Biochemist: How does a nanobody grip a site that mixes greasy side chains with opposite charges and exposed backbone? Our target is a ParE-like toxin domain-containing protein from Verrucomicrobiota.

The target sequence: MTIPSSGTQEFWQLYRALPLPVRMLARKNYALWSANAFHPSLHFKSIGKPNWSVRVGDHYRAVGKFTGDSFLWQWIGTHEDYNKRF

The starting nanobody: QVQLQESGGGLVQAGGSLRLSCAASEHNGRILASGWFRQAPGKEREFVAAIYWISGRTYYADSVKGRFTISRDNAKRTQYLQMSSLKPEDTAVYYCAADILEDTGGTYVLRRYWGQGTQVTVSS

A model of the two together, with the target as the first chain:
Amino acid sequence: MTIPSSGTQEFWQLYRALPLPVRMLARKNYALWSANAFHPSLHFKSIGKPNWSVRVGDHYRAVGKFTGDSFLWQWIGTHEDYNKRF
Amino acid sequence: QVQLQESGGGLVQAGGSLRLSCAASEHNGRILASGWFRQAPGKEREFVAAIYWISGRTYYADSVKGRFTISRDNAKRTQYLQMSSLKPEDTAVYYCAADILEDTGGTYVLRRYWGQGTQVTVSS
């Protein structure tokens, strides 16, 4: 079962500022997450209410939250910035 | 641990109908989405139908569109699959699944639970 999702305006701004290889990896991981959020390489997990995170390679993370049946992507950035913010 | 209890499978002639039910045991959480998968002998398990429990939005495999209807009853924690115009190709073990968002106090855990499977056999 897939999880419907969208991104905030801030999420898309952060995404567009990523290096091209990271954007490509994020799109691959999104396709994988959308098809199977339980895929072990994603490490999709709650990191304290209301936030959830996934890995985008070793060095990047994406963060969002559930809104009803849907998921709202709110942030994407480096693992270092993730550790400072979340 | 949440358990899913399936019922309603059996033997039916082509063109017939069956209604499958899948009830979830009491749990500390909410069902995000639930659905049905099926597996015929020698084949991989395939998606049949899904329903999202807040919106009521439904999704179907192309092979069952127009013939199968999924629904849920929030109060009973139960989902239903109404199967109509059954074909021999629908013969399979049908598995219910539920993705449950469990509250652990400070965080959530999202877990997928599976039923034991119920046999549906459609004879020609």

Structural biologist: It has to match nonpolar surfaces while giving polar groups partners. The target offers F38, W52 and F66, the charges of K49 and D69, and its N-terminal residues. Numbering is sequential along each chain. Nothing here is measured: structures and binding effects alike are a model's predictions.

Biochemist: Take the binder's G105->W, in CDR3.

Structural biologist: That candidate is a poorer predicted binder. The glycine backbone hydrogen-bonds to the target's K49, whereas tryptophan makes no lasting contact. The bulky indole may be hard to accommodate in this loop. The starting design remains the parent, the best so far, on which each candidate is built.

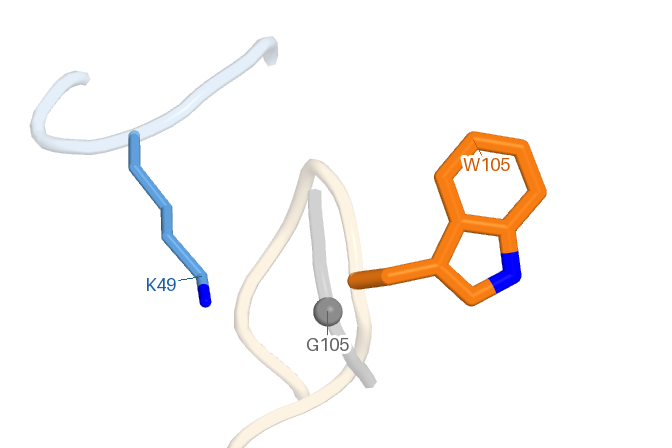
G105->W beside the target's K49, with the old side chain gray, the new one orange and target residues blue. These views use one predicted model apiece and draw its polar contacts as dashes; the discussion ignores those that don't recur across predictions.

Biochemist: What about I54->S in CDR2 with L110->I in CDR3?

Structural biologist: The pair is expected to be a far weaker binder, and no reliable pose emerges. In the parent, I54 lies against the target's G68 and D69, and L110 against its F38 and W52. Serine removes nonpolar surface and isoleucine moves a branch toward the backbone, but this candidate cannot separate their effects.

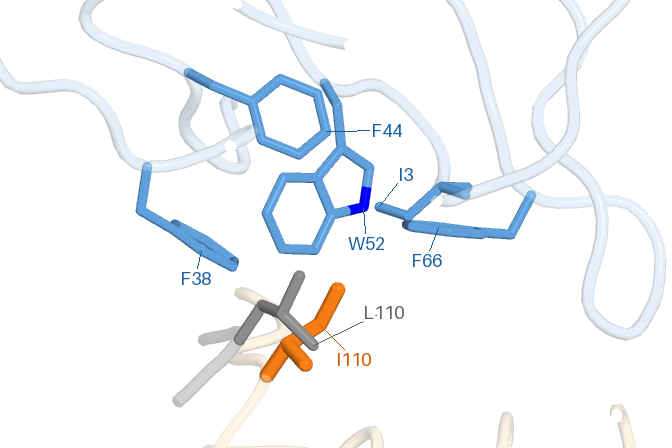
L110->I with the target's I3, F38, F44, W52 and F66.

Biochemist: And I54->S paired with Y108->D in CDR3?

Structural biologist: Predicted binding is about the same, so the parent stays. S54 keeps the backbone hydrogen bond to the target's D69, though it now rests only on G68. D108 preserves tyrosine's backbone bond to the target's S46 and its contact with K49 and W52, adding a salt bridge to K49. Since serine is tolerated here, suspicion for the previous result falls on L110->I, although the present replacements could offset each other.

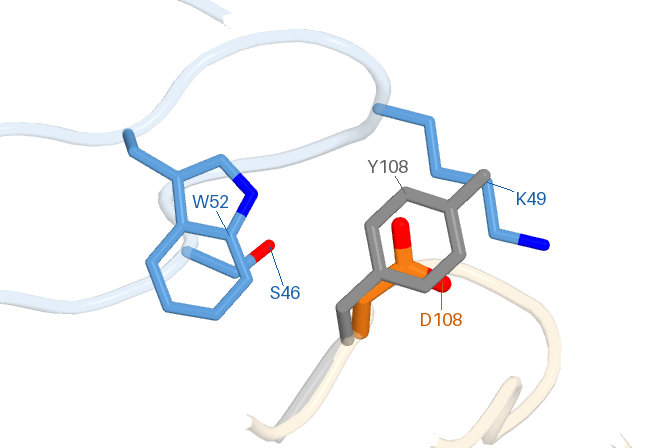
Y108->D with the target's S46, K49 and W52.

Biochemist: How does R112->W, in CDR3, fare?

Structural biologist: It is a much poorer predicted binder. Arginine lies against the target's F38, and with tryptophan the complex cannot be placed with confidence. An aromatic neighbor does not guarantee that another ring fits; arginine's flexibility or charge may matter.

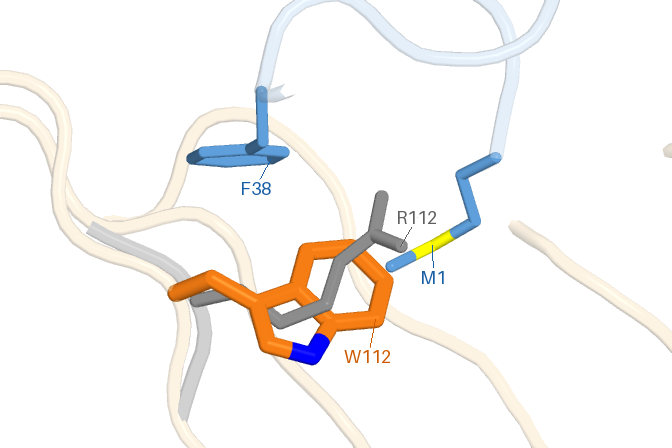
R112->W, laid onto the parent's pose, with the target's M1 and F38.

Biochemist: Next door, R111->D?

Structural biologist: We expect a weaker binder. Either residue only grazes the target's F38, so the contacts do not explain it. Reversing the charge might disturb CDR3 itself.

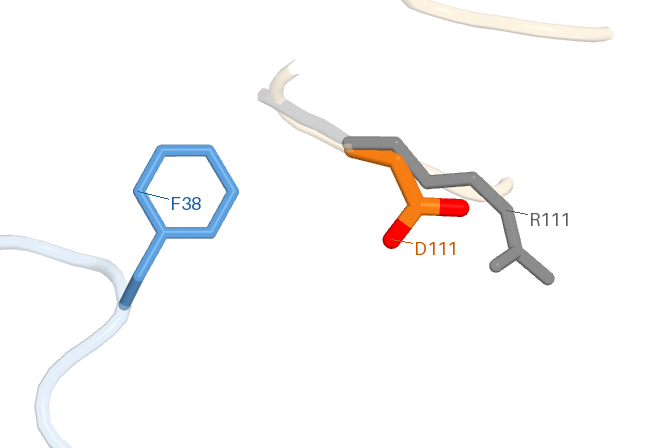
R111->D near the target's F38.

Biochemist: What does V109->E do in the same loop?

Structural biologist: It leaves predicted binding essentially unchanged and is not kept. Valine and glutamate both just brush the target's W52, suggesting a peripheral position that tolerates charge.

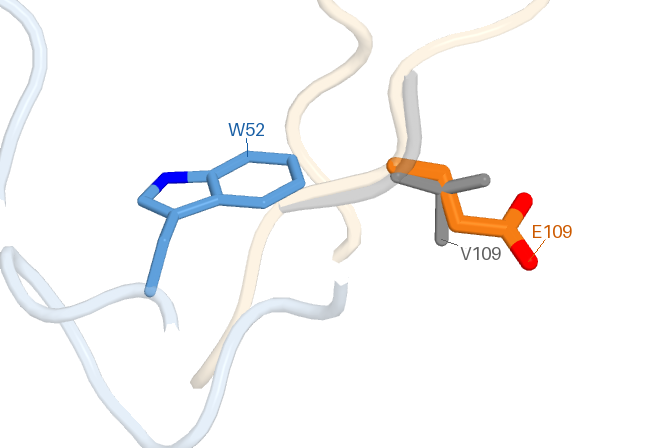
V109->E near the target's W52.

Biochemist: And L32->I, in CDR1?

Structural biologist: This gives a poorer predicted binder. Leucine nestles against the target's F66 and D69, while isoleucine loses F66 and merely skims G68 and D69. The isomers are similarly greasy, so the position of the branch probably decides whether the side chain reaches the ring.

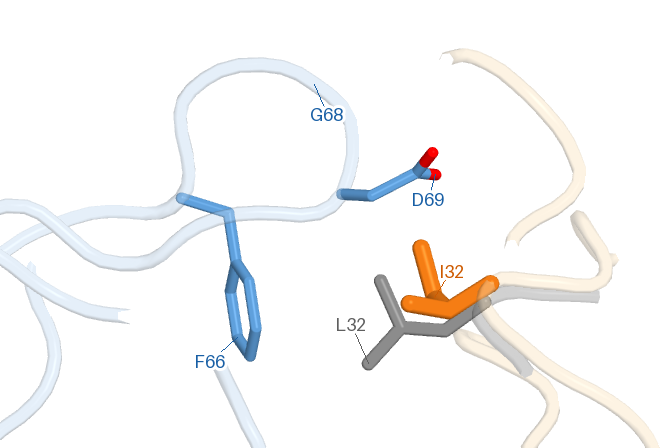
L32->I with the target's F66, G68 and D69.

Biochemist: Back in CDR3, what about Y108->E?

Structural biologist: It is a better predicted binder and becomes the parent. Glutamate retains the backbone bond to the target's S46 and the contact with K49 and W52, and adds a hydrogen bond to W52. Being a methylene longer than aspartate, it plausibly reaches a partner the shorter acid misses. Charge alone seems insufficient, since the aspartate candidate gained nothing overall, though that one also carried I54->S.

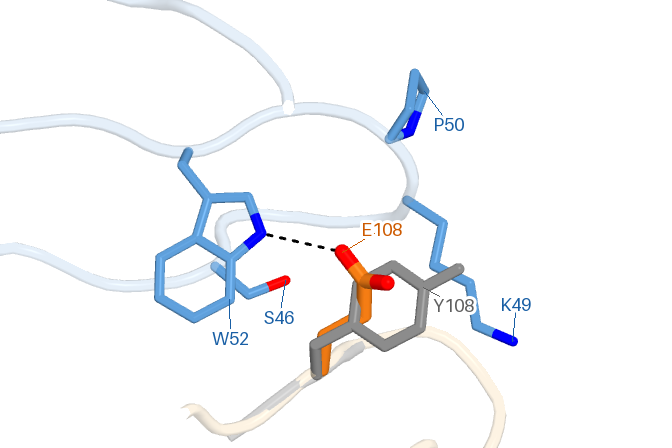
Y108->E with the target's S46, K49, P50 and W52.

Biochemist: Suppose we combine I54->T and G105->L.

Structural biologist: The result is a comparable predicted binder, and neither replacement is carried forward. Threonine keeps the backbone bond to the target's D69, trading isoleucine's close packing there for another hydrogen bond. Leucine, like tryptophan earlier, loses the bond to the target's K49. Either threonine compensates, or that bond matters little and tryptophan's bulk was the trouble.

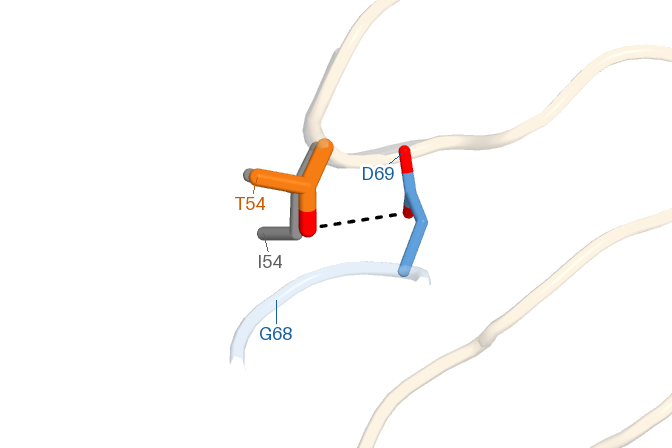
I54->T with the target's G68 and D69.

Biochemist: What happens with L101->I, in CDR3?

Structural biologist: It is expected to bind about as well, leaving the parent in place. Leucine touches the target's W52 and F66, isoleucine only F66. Meanwhile the binder's L32 picks up the target's I3, which may balance the loss.

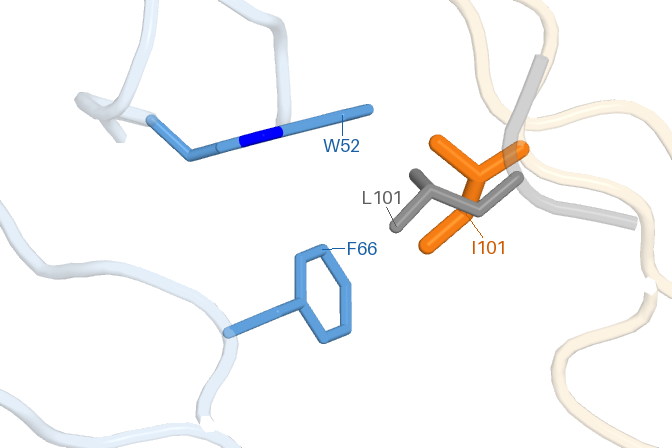
L101->I with the target's W52 and F66.

Biochemist: And G106->P, also in CDR3?

Structural biologist: This candidate is expected to be a stronger binder, and it takes over as parent. Both residues make the same backbone-to-backbone hydrogen bond with the target's K49, so no new contact explains the gain. Proline restricts the backbone and may hold the loop near its bound shape, reducing the entropy lost on binding.

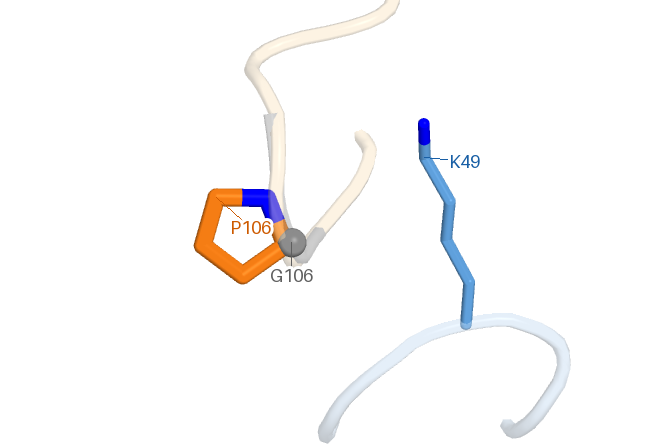
G106->P beside the target's K49.

Biochemist: How about A50->Y in CDR2 with A98->P in CDR3?

Structural biologist: Together they make a poorer predicted binder. A50 sits against the target's M1, which tyrosine hardly reaches, and proline gives up A98's glancing contact with it. The binder's D99 and L110 now meet M1, but D99 and R112 leave the target's F38, and R112 loses a hydrogen bond it makes to M1's backbone in this parent. Either replacement could drive the rearrangement.

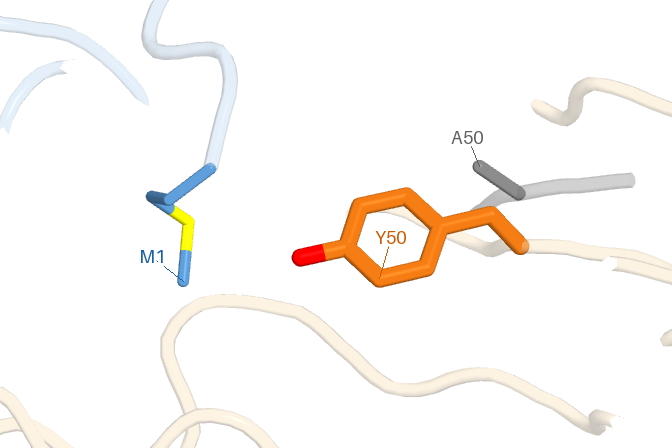
A50->Y beside the target's M1.

Biochemist: What does L101->I do now that the parent carries P106?

Structural biologist: Again it is a similar predicted binder, and leucine stays. Isoleucine holds the target's F66 and lets go of W52. This time the binder's L110 gains the target's F44, while R112 loses its bond to M1. Position 101 seems to accept either isomer, unlike position 32.

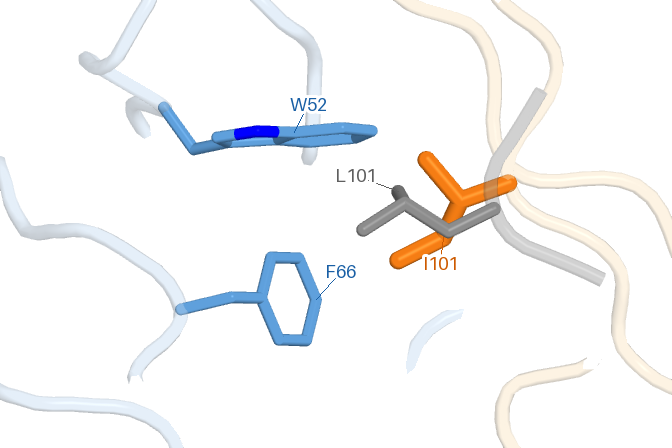
L101->I with the target's W52 and F66.

Biochemist: Consider the binder's Y52->W, in CDR2, with L101->N.

Structural biologist: That is expected to be a much weaker binder. Tyrosine hydrogen-bonds to the backbone of the target's T2 and rests against P4 and D69. Tryptophan spreads across T2, I3, P4 and D69 but lacks the bond. Asparagine has only faint contact with the target's W52 and F66, a poor chemical match for an amide. The binder's L32 also loses D69, and R112 its bond to M1. We cannot apportion the blame between the replacements.

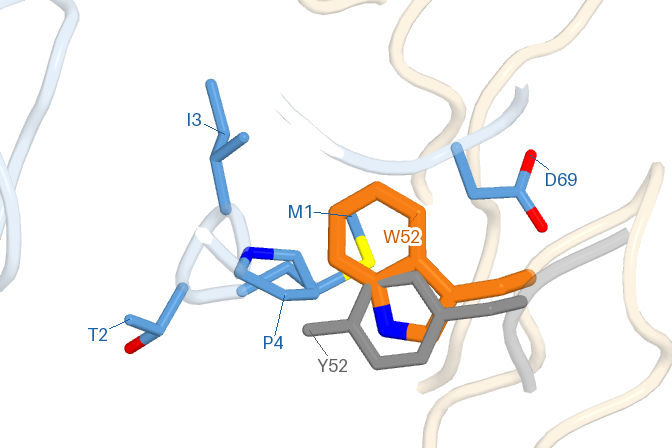
Y52->W with the target's M1, T2, I3, P4 and D69.

Biochemist: And Y52->E by itself?

Structural biologist: It comes out a poorer predicted binder. Glutamate still touches the target's P4 and D69, but loses the T2 bond and brings a negative charge close to D69, where repulsion is likely. The binder's L32 slips off D69 too.

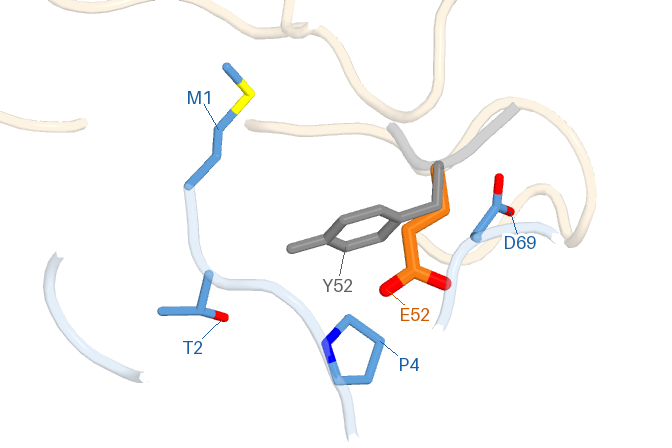
Y52->E with the target's M1, T2, P4 and D69.

Biochemist: What about Y52->N?

Structural biologist: We expect a far weaker binder, with no dependable pose. Asparagine is neutral, so repulsion cannot be the whole story at this position. I infer that tyrosine supplies both a ring for the target's P4 and a hydroxyl with the reach for T2, a combination none of these alternatives offers.

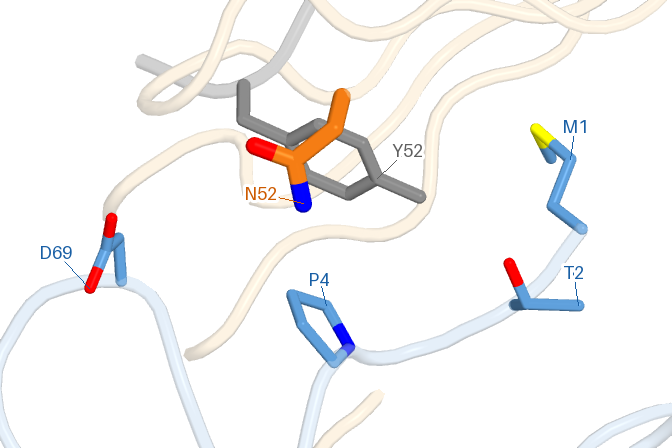
Y52->N with the target's M1, T2, P4 and D69.

Biochemist: How do A33->V in CDR1 and D99->M in CDR3 fare together?

Structural biologist: They yield a better predicted binder, and both are kept. Valine settles against the target's M1, which alanine scarcely reaches. Aspartate touches only the target's F38, while methionine spans M1, I3 and F38. The binder's framework F37 also gains M1, as A50 and R112 lose it. Exchanging a carboxylate for a flexible nonpolar chain and enlarging alanine plausibly suits this greasy patch, but neither replacement can be credited alone.

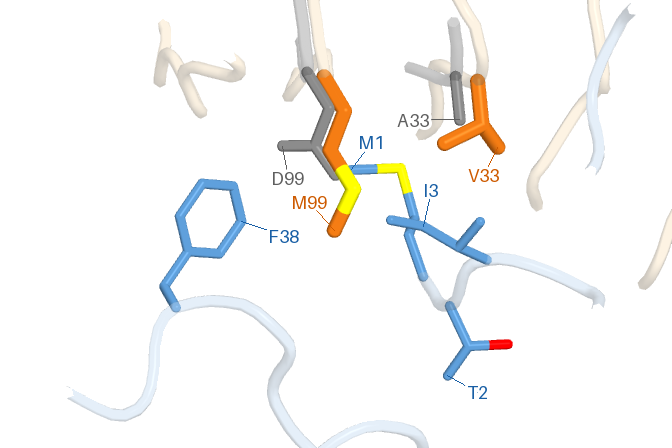
D99->M and A33->V with the target's M1, T2, I3 and F38.

Biochemist: Which design is best overall?

Structural biologist: That one, carrying A33->V, D99->M, G106->P and Y108->E. It is a far better predicted binder than the start, with a confidently modelled interface.

Its sequence: QVQLQESGGGLVQAGGSLRLSCAASEHNGRILVSGWFRQAPGKEREFVAAIYWISGRTYYADSVKGRFTISRDNAKRTQYLQMSSLKPEDTAVYYCAAMILEDTGPTEVLRRYWGQGTQVTVSS

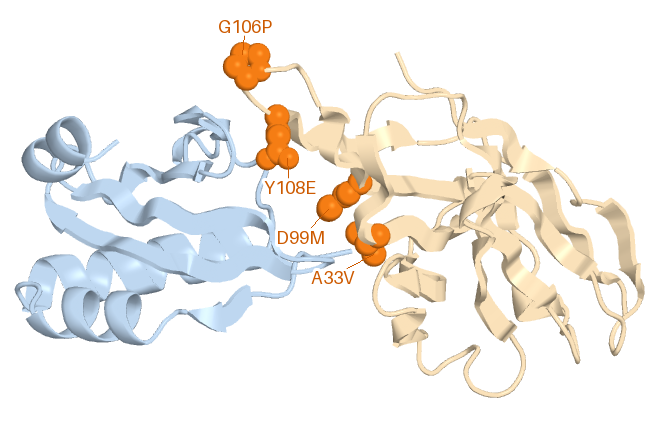
The whole final complex, with the target pale blue, the binder pale orange and side chains that differ from the start as orange spheres.

Biochemist: So what does this target want from a binder?

Structural biologist: The predictions favor nonpolar side chains of the right shape over its hydrophobic surface. The binder's V33, F37 and M99 gather around the target's M1, with M99 extending to I3 and F38. Leucine at 32 and leucine or isoleucine at 101 cover the target's F66, while L110 meets its F38 and W52, and R112 lies along F38.

Around that, they favor well-placed polar groups: the binder's Y52 bonding to the target's T2, R30 to G68, and the backbone at 54 and S55 to D69. In CDR3, D103 pairs with the target's K49, P106 holds K49's backbone, and E108 bonds to its S46 and W52. Binder positions 54 and 109 look more forgiving.

They argue against replacing the binder's Y52, and against isoleucine at 32, tryptophan at 105 or 112, and aspartate at 111. L110->I, L101->N, A50->Y and A98->P also deserve caution, though each appears only alongside another replacement.